The target is the 16S rRNA (guanine(966)-N(2))-methyltransferase RsmD from the FCB group of bacteria.

Target sequence: MRIITGALKGRVVPFDNQAFGNAATTSGRAKEAAFTMMGADLSGLSFLDLFACSGQIGLEAFSRGAEVLMCETERHRYEFIASIIQKWDLGDRICVHHGSAEKLLLSLSTEGTVFDIIFLDPPYHVQVDDRPLVEKVFSELDQSTILSNDTTVMVQHAHSVVLPRSGQNLVMVKRKQYGDTVFSAYKPSSKYDLDFNR

Starting nanobody sequence: QVQLVESGGGLVQPGGSLRLSCAASGFTLSDYHMSWVRQAPGEGFEWVSSIGYNGNTLDGDSAKGRFTTSRDDAKNTLYLQMSNLQPEDTGVYYCATVLQRRFRDNEKSWGQGTQVTVSS

Predicted starting complex, target first:
């Protein structure tokens, strides 16, 4: 997978999906579509990639100027991403956390850390209480303390998964479908409420 | 100049209640994630609770069911209502925030703390 835009443009992430647990690779087309929605220049923004897999999304965001934190629970994928950060000498404004998204979100809450963009692409086949994992993680973010009034939550999910137009604290502002894949962008609903009385 | 000032601590008997306040100046408190943190004598820092920009709260295990975090936006003040206090709740209570919207190299802004002592 090739980095499309920014400081790392043209570099190839040598991820072998078969060797790293047969995780479905986000296609170059899907990655391009996601960044068309998020923008070509992310300078000055902080970016959280909660289900990093190969690191394609996080590395692309970093290439576009973002400060990036990635989360990956599978040790071999985590080590692969860490090795890329080291081999490419990317510095300390990009890092990868080995652990679950749930535990990282709790840690970020206790530290008071927030992000400008949070990207969710949990594996489509994983179920929790007979529901897709993406629904559980969206609900956790919607009820979390790590959002600011400027945060964008970008969710990649299967077409068959119906996410709410509004959660308790997030409202869908854009939805685009590419084949069987949907990108849903959410913003804090209180931002609209705060602007109401101007 | 950013400033956080905690108050409302004191000596209370076991089972008692206290309300802590954290007055903020130099920034709009409701635009930020705010937290309560405590330090018992000889111990490290323990996260007590957090409140997000939207009023959502997350409580630590020690706070669940006994402590309530809230804020008054008009007074730019954060509160911790504590009930059923026990000796293990003794310590210095701080309010804290991260004003930088970055996950790395952030410096926490802290108040001076307010002492809570629970003893007969």
């Amino acid at each position: 997978m090739r980095i499309i835009t920014g400081a790392l443009k043209g570099r190839v992430v040598p991820f072998d999906n078969q060797a790293f647990g047969n995780a479905a690779t986000t296609s170059g087309r899907a990655k391009e579509a996601a960044f068309t929605m998020m923008g070509a220049d992310l300078s000055g923004l902080s970016f959280l990639d909660l289900f990093a897999c190969s690191g394609q999304i996080g590395l692309e965001a970093f290439s576009r100027g973002a400060e990036v934190l990635m989360c990956e629970t599978e040790r071999h994928r985590y080590e692969f991403i860490a090795s890329i950060i080291q081999k490419w000498d990317l510095g300390d404004r990009i890092c990868v956390h080995h652990g679950s998204a749930e535990k990282l979100l709790l840690s970020l809450s206790t530290e008071g850390t927030v992000f400008d963009i949070i990207f969710l692409d949990p594996p489509y086949h994983v179920q929790v209480d007979d529901r897709p994992l993406v629904e559980k993680v969206f609900s956790e973010l919607d009820q979390s303390t790590i959002l600011s009034n400027d945060t964008t939550v970008m969710v990649q999910h299967a077409h068959s998964v119906v996410l709410p137009r509004s959660g308790q604290n997030l409202v869908m502002v854009k939805r685009k479908q590419y084949g069987d894949t949907v990108f849903s962008a959410y913003k804090p609903s209180s931002k609209y409420d705060l602007d109401f009385n101007r | 100049q950013v400033q956080l000032v905690e108050s409302g601590g004191g000596l209370v008997q076991p089972g008692g209640s206290l309300r802590l306040s954290c007055a903020a100046s130099g920034f709009t408190l409701s635009d930020y994630h705010m937290s309560w943190v405590r330090q018992a004598p000889g111990e490290g820092f323990e996260w007590v609770s957090s409140i997000g920009y939207n009023g959502n709260t997350l409580d630590g295990d020690s706070a669940k069911g006994r402590f309530t975090t809230s804020r008054d936006d008009a007074k730019n003040t954060l509160y911790l209502q504590m009930s059923n206090l026990q000796p293990e709740d003794t310590g210095v209570y701080y309010c804290a925030t991260v004003l930088q919207r970055r996950f790395r190299d952030n410096e926490k802004s802290w108040g001076q703390g307010t002492q809570v002592t629970v003893s007969s």

All structures and binding outcomes here are computed predictions rather than measurements.

The first trial makes the change N54L in the binder's CDR2. If I had to sum up its predicted binding in two words, they'd be "much better". N54 hydrogen-bonds to and rests against target N169, whereas leucine settles against target L147, S148, N149 and P188, a partly nonpolar patch that plausibly suits its branched hydrocarbon. Binder Y53 also gains a hydrogen bond to the backbone of target G112. This variant becomes the current lead.

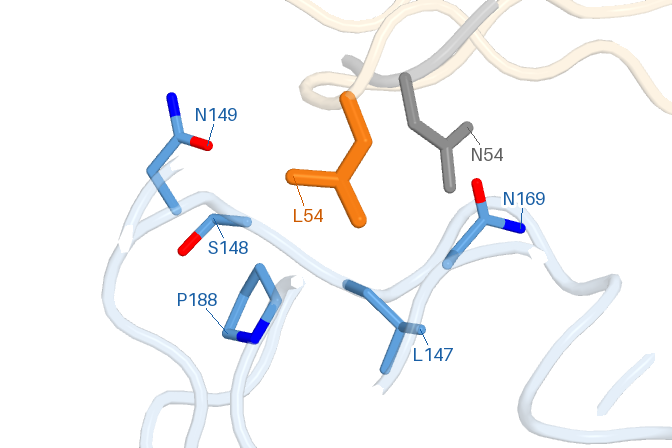
N54L beside target L147, S148, N149, N169 and P188, with the old side chain gray, the new one orange and target residues blue. Throughout, dashed lines are the polar contacts of just the one model drawn; the text counts only contacts that most of the models share.

Trial 2 tries L54M. In terms of predicted binding, it is a large step backward from the current lead. Methionine keeps target P188 but leaves L147, S148 and N149 for N169 and S189. Hydrophobicity alone seems insufficient, since the longer, more flexible chain strays from the patch. L54 stays.

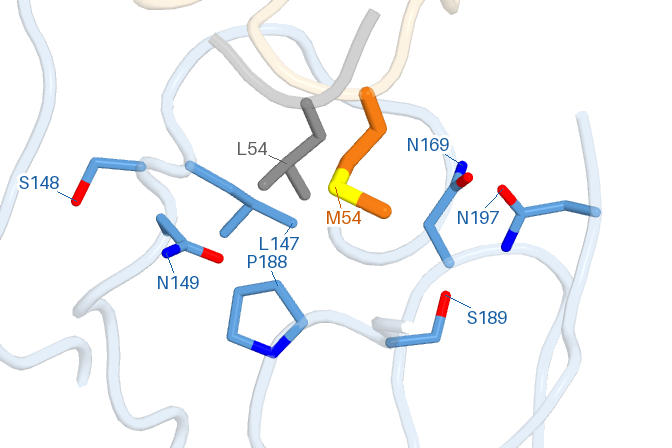
L54M with target L147, S148, N149, N169, P188 and S189.

Trial 3 makes R104G in CDR3. Here's my read on the prediction: probably a loss in affinity. Arginine lies against target D92 and hydrogen-bonds to its backbone, while glycine makes no lasting contact and may also loosen the loop. The change is dropped.

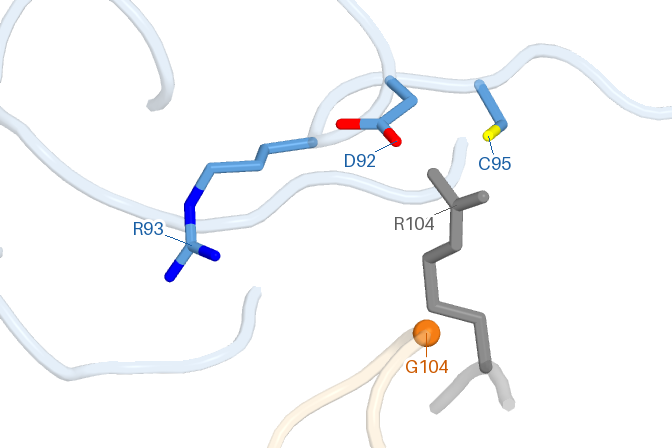
R104G near target D92, R93 and C95.

Trial 4 compares Y53P, in CDR2, with the current lead, and its predicted binding is judged equivalent. Proline loses the hydrogen bond to target G112 but still touches V114, L147 and S148, while binder N56 gains hydrogen bonds to target D142 and N169. These shifts may cancel out. The current lead keeps Y53.

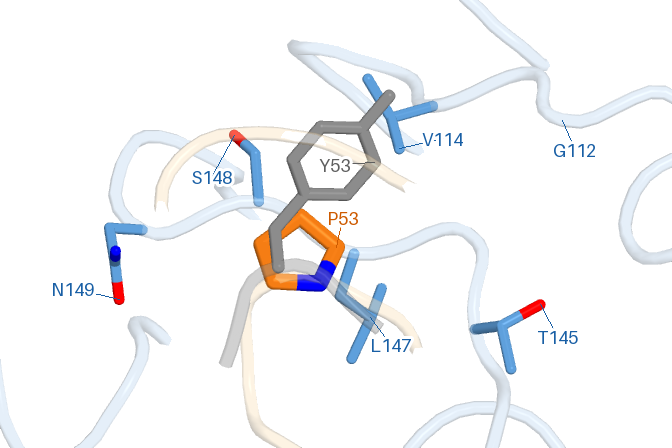
Y53P among target G112, V114, L147 and S148.

Trial 5 pairs H33W in CDR1 with F103L in CDR3. Summed up briefly, predicted binding is far worse. H33 hydrogen-bonds to target T145 and the S109 backbone, and F103 sits against target E67, V68, L69, C95 and F115. The variant cannot be placed reliably on the target, so there are no new contacts to interpret. Tryptophan may be too bulky, but neither change can be blamed alone, and both are discarded.

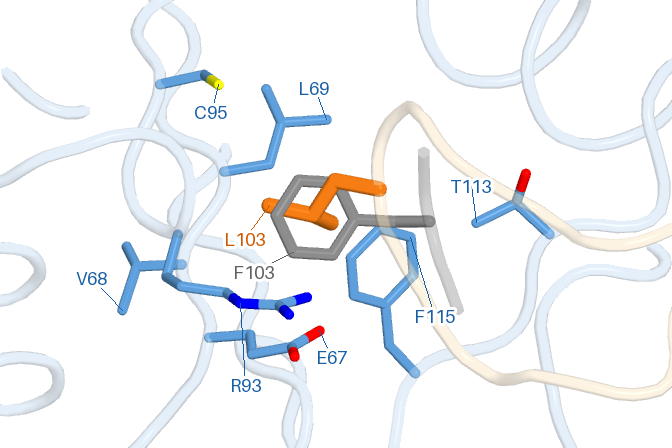
F103L with target E67, V68, L69, C95 and F115.

Trial 6 combines S50T and T57A in CDR2. For modelled binding, this is a long step back from the current lead. Both original residues only graze the target. T50 now presses on target T145, A57 has no stable contact, and binder H33 loses its hydrogen bond to target S109. Threonine's extra methyl group may disturb H33, though T57A could also contribute. Neither is kept.

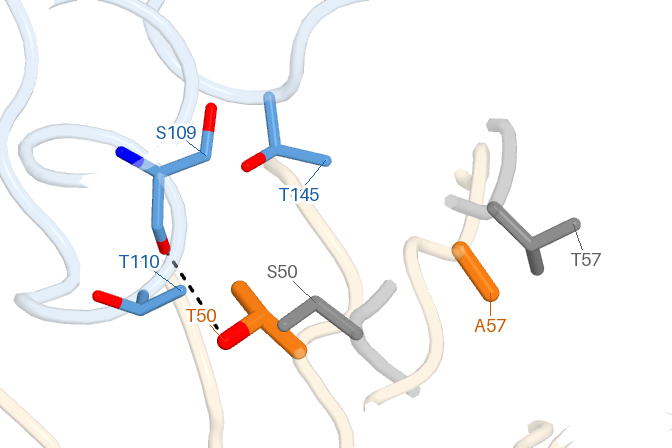
S50T and T57A near target S109, T110 and T145.

Trial 7 makes R104F. My read is that there is probably no real difference in predicted affinity. Phenylalanine gives up the hydrogen bond to target D92 and spreads across E67, V68 and the stretch from D92 to C95. Meanwhile binder F103 loses target E67 and V68, suggesting that the adjacent rings compete for one surface. The current lead stands.

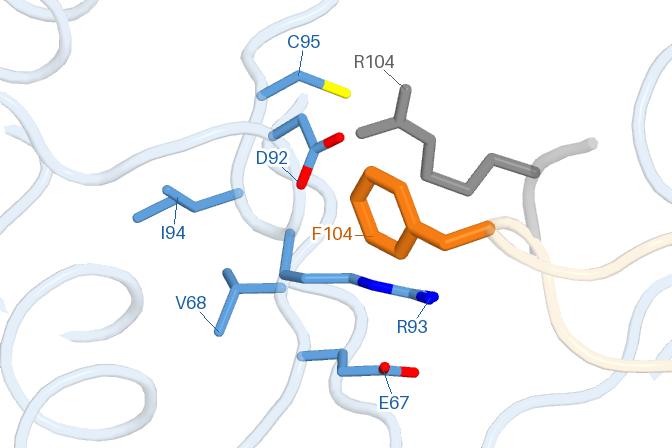
R104F against target E67, V68, D92, R93, I94 and C95.

Trial 8 weighs F103L together with R104F against the current lead, and predicted binding is judged better. L103 keeps target E67, V68, L69 and F115 but cedes C95 to F104, which also meets target E67 and R93 in place of D92. Binder D105 gains a salt bridge with target R93. Since R104F alone is neutral, the smaller leucine probably makes room for the neighboring ring. The pair enters the current lead.

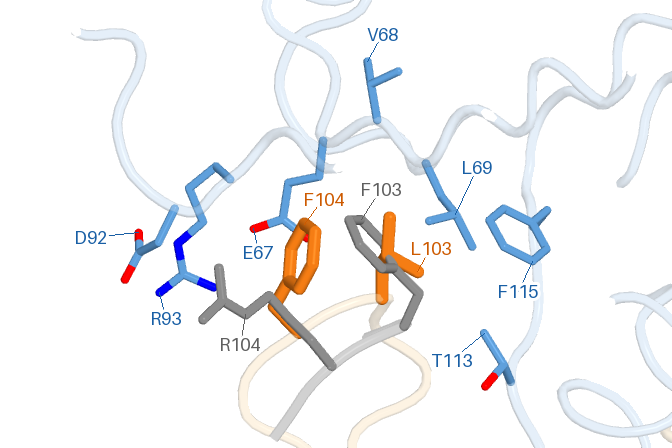
F103L and R104F with target E67, V68, L69, D92, R93 and F115.

Trial 9 makes L58A in CDR2. In a word, the prediction is "worse". Leucine brushes target L106, S109, Q143 and T145, while alanine reaches only S109 and T145. Hydrogen bonds appear elsewhere, but binder Y53 loses target L147 and binder L54 loses target S148. This mixed exchange does not clearly explain the result. The current lead keeps L58.

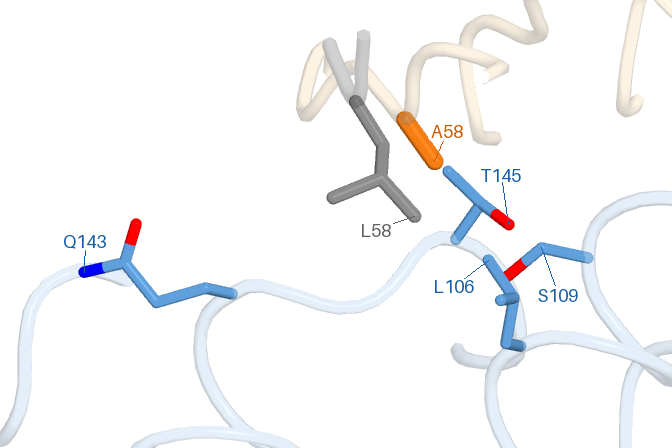
L58A near target L106, S109, Q143 and T145.

Trial 10 repeats Y53P, now alongside L103 and F104. In terms of predicted binding, it is neither a gain nor a loss. Proline again holds target V114, L147 and S148 without the G112 hydrogen bond. Binder S50 and N56 gain bonds to the backbones of target S109 and D142, respectively, which may compensate. The current lead is unchanged.

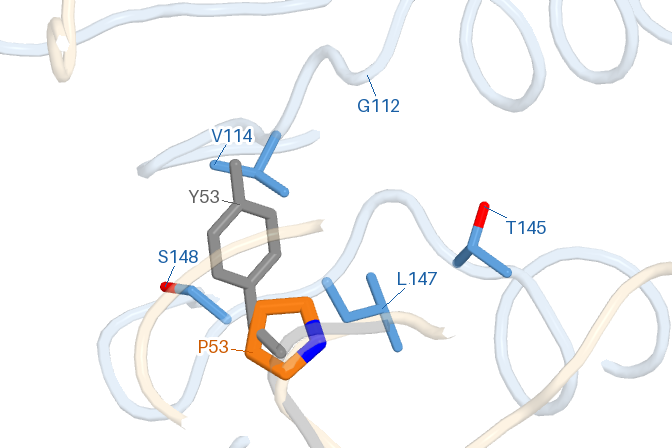
Y53P beside target G112, V114, T145, L147 and S148.

Trial 11 combines Y53I, L58F and F104A. Here's my read: probably a large loss in predicted affinity. I53 keeps target V114 and S148 but loses G112 and L147. F58 leans on target S109 and L106, while binder W47 loses the latter. A104 touches only target D92, abandoning the ring's surface, and binder D105 loses its salt bridge. Lost packing is a plausible cause, though no single change is isolated. All are rejected.

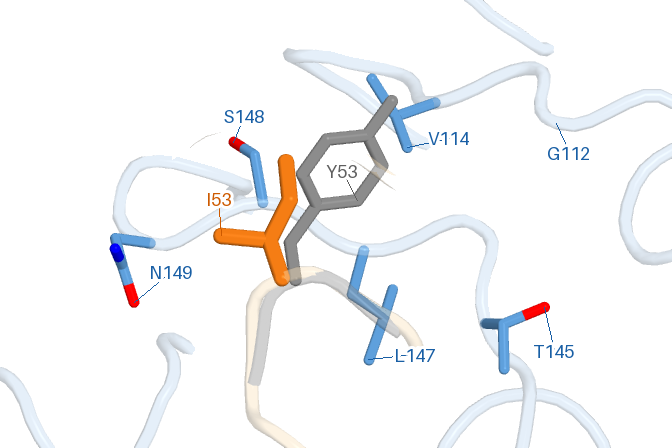
Y53I with target G112, V114, L147 and S148.

Trial 12 sets a CDR2 variant carrying G52S, Y53H and N56L against the current lead. Its predicted binding is judged far worse. No dependable bound structure emerges, so only the old contacts offer clues. G52 lies close to target T145, perhaps with little room for a side chain, and Y53 covers target V114, L147 and S148. N56 hydrogen-bonds to the backbone of target Q143 and S144, which a leucine side chain cannot do. None is carried forward.

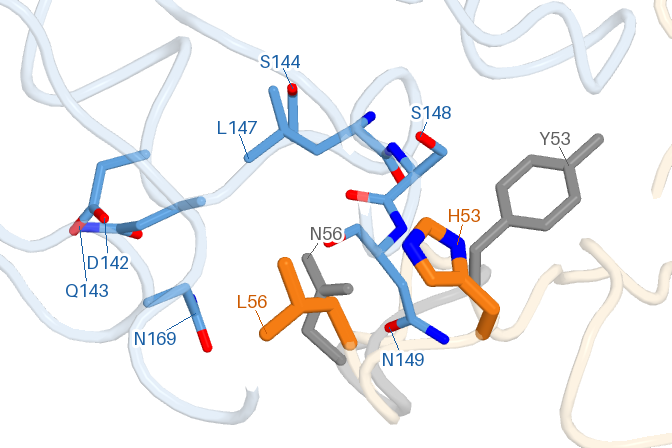
Y53H and N56L near target D142, Q143, S144, L147, S148 and N169.

Trial 13 brings together Y53P, L58A and D105N. If I had to sum up the predicted binding in a word, it'd be "better". P53 retains target V114, L147 and S148 without the G112 bond, and A58 skims target S109 and T145. N105 trades the salt bridge with target R93 for a light touch on D92. Binder H33 and W47 now nestle against target S109, and binder S50 hydrogen-bonds to its backbone.

Removing a negative charge near the acidic target D92 may help, but D105N is not tested alone. With Y53P neutral and L58A unfavorable individually, the credit belongs to the combination, which becomes the current lead.

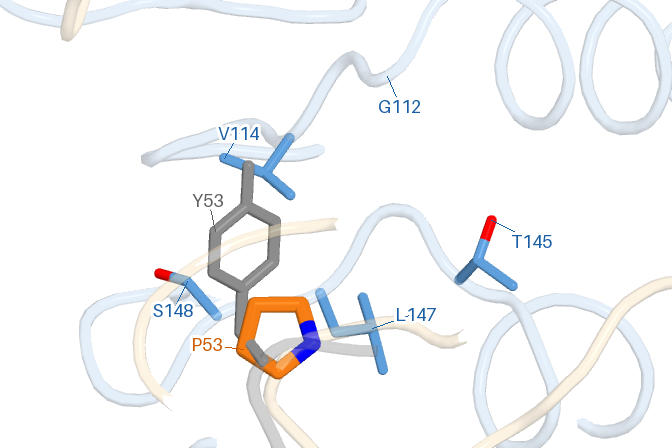
Y53P with target G112, V114, T145, L147 and S148.

Trial 14 makes V98S and L103R in CDR3. In terms of computed binding, this is a step backward from the current lead. S98 loses valine's faint contact with target E111 and G112. R103 forms a salt bridge with target E111 and keeps F115 and a backbone hydrogen bond to E67, but gives up packing against target S46, E67, V68 and L69. The charge pair may not repay that loss, although V98S could share the blame. Both are dropped.

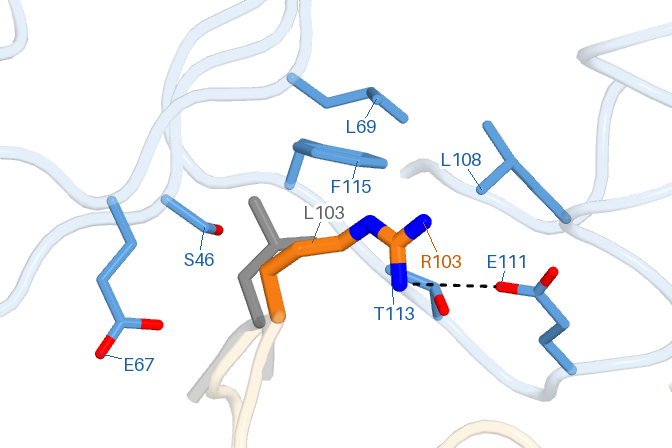
L103R among target S46, E67, L69, E111 and F115.

Trial 15 makes S50L in CDR2. My read on this prediction is that affinity probably falls sharply. Leucine contacts target S109, T110 and T145, but it sacrifices serine's hydrogen bond to the S109 backbone, and binder W47 loses target L106. As with the variant containing S50T, extra bulk here seems to unsettle neighboring residues. S50 stays.

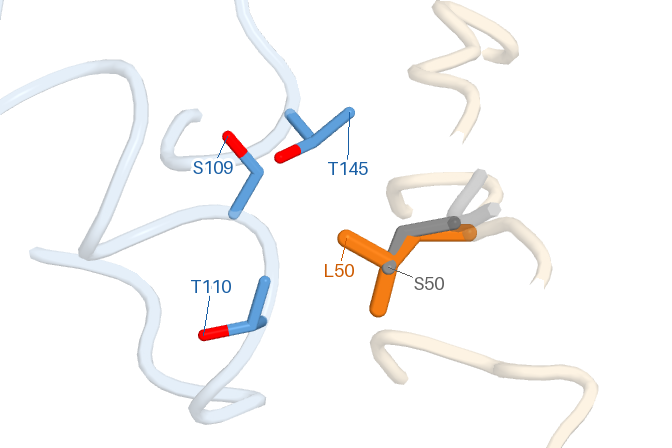
S50L beside target S109, T110 and T145.

The best design overall comes from trial 13 and carries Y53P, N54L, L58A, F103L, R104F and D105N. It is predicted to bind far better than the starting nanobody, with a confidently modelled interface.

Final sequence: QVQLVESGGGLVQPGGSLRLSCAASGFTLSDYHMSWVRQAPGEGFEWVSSIGPLGNTADGDSAKGRFTTSRDDAKNTLYLQMSNLQPEDTGVYYCATVLQRRLFNNEKSWGQGTQVTVSS

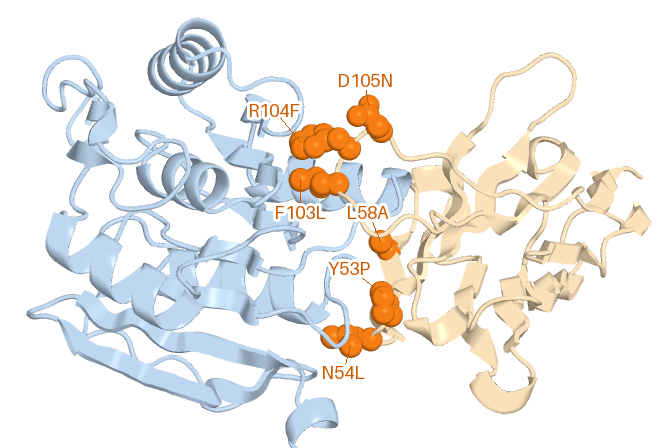
The whole final complex, with the target pale blue, the binder pale orange and side chains that differ from the start as orange spheres.

Against this target, the predictions favor well-fitted nonpolar side chains in both CDR2 and CDR3. Binder position 54 prefers leucine to asparagine or methionine for the patch around target L147 and P188, while position 53 accepts tyrosine or proline. Leucine at binder 103 paired with phenylalanine at 104 covers the surface around target V68, L69, C95 and F115.

Alongside these, the favored design keeps binder H33, the framework residue W47 and a small, polar S50 around target S109, with binder N56 hydrogen-bonding to the backbone of target D142 and S144. Binder A58 and N105 are supported only in combination with P53.

The predictions argue against bulk at binder position 50, removing the large side chain at 104, and shortening 58 on its own. More tentatively, because they appear only alongside other changes, they disfavor tryptophan at 33, leucine at 56 and arginine at 103.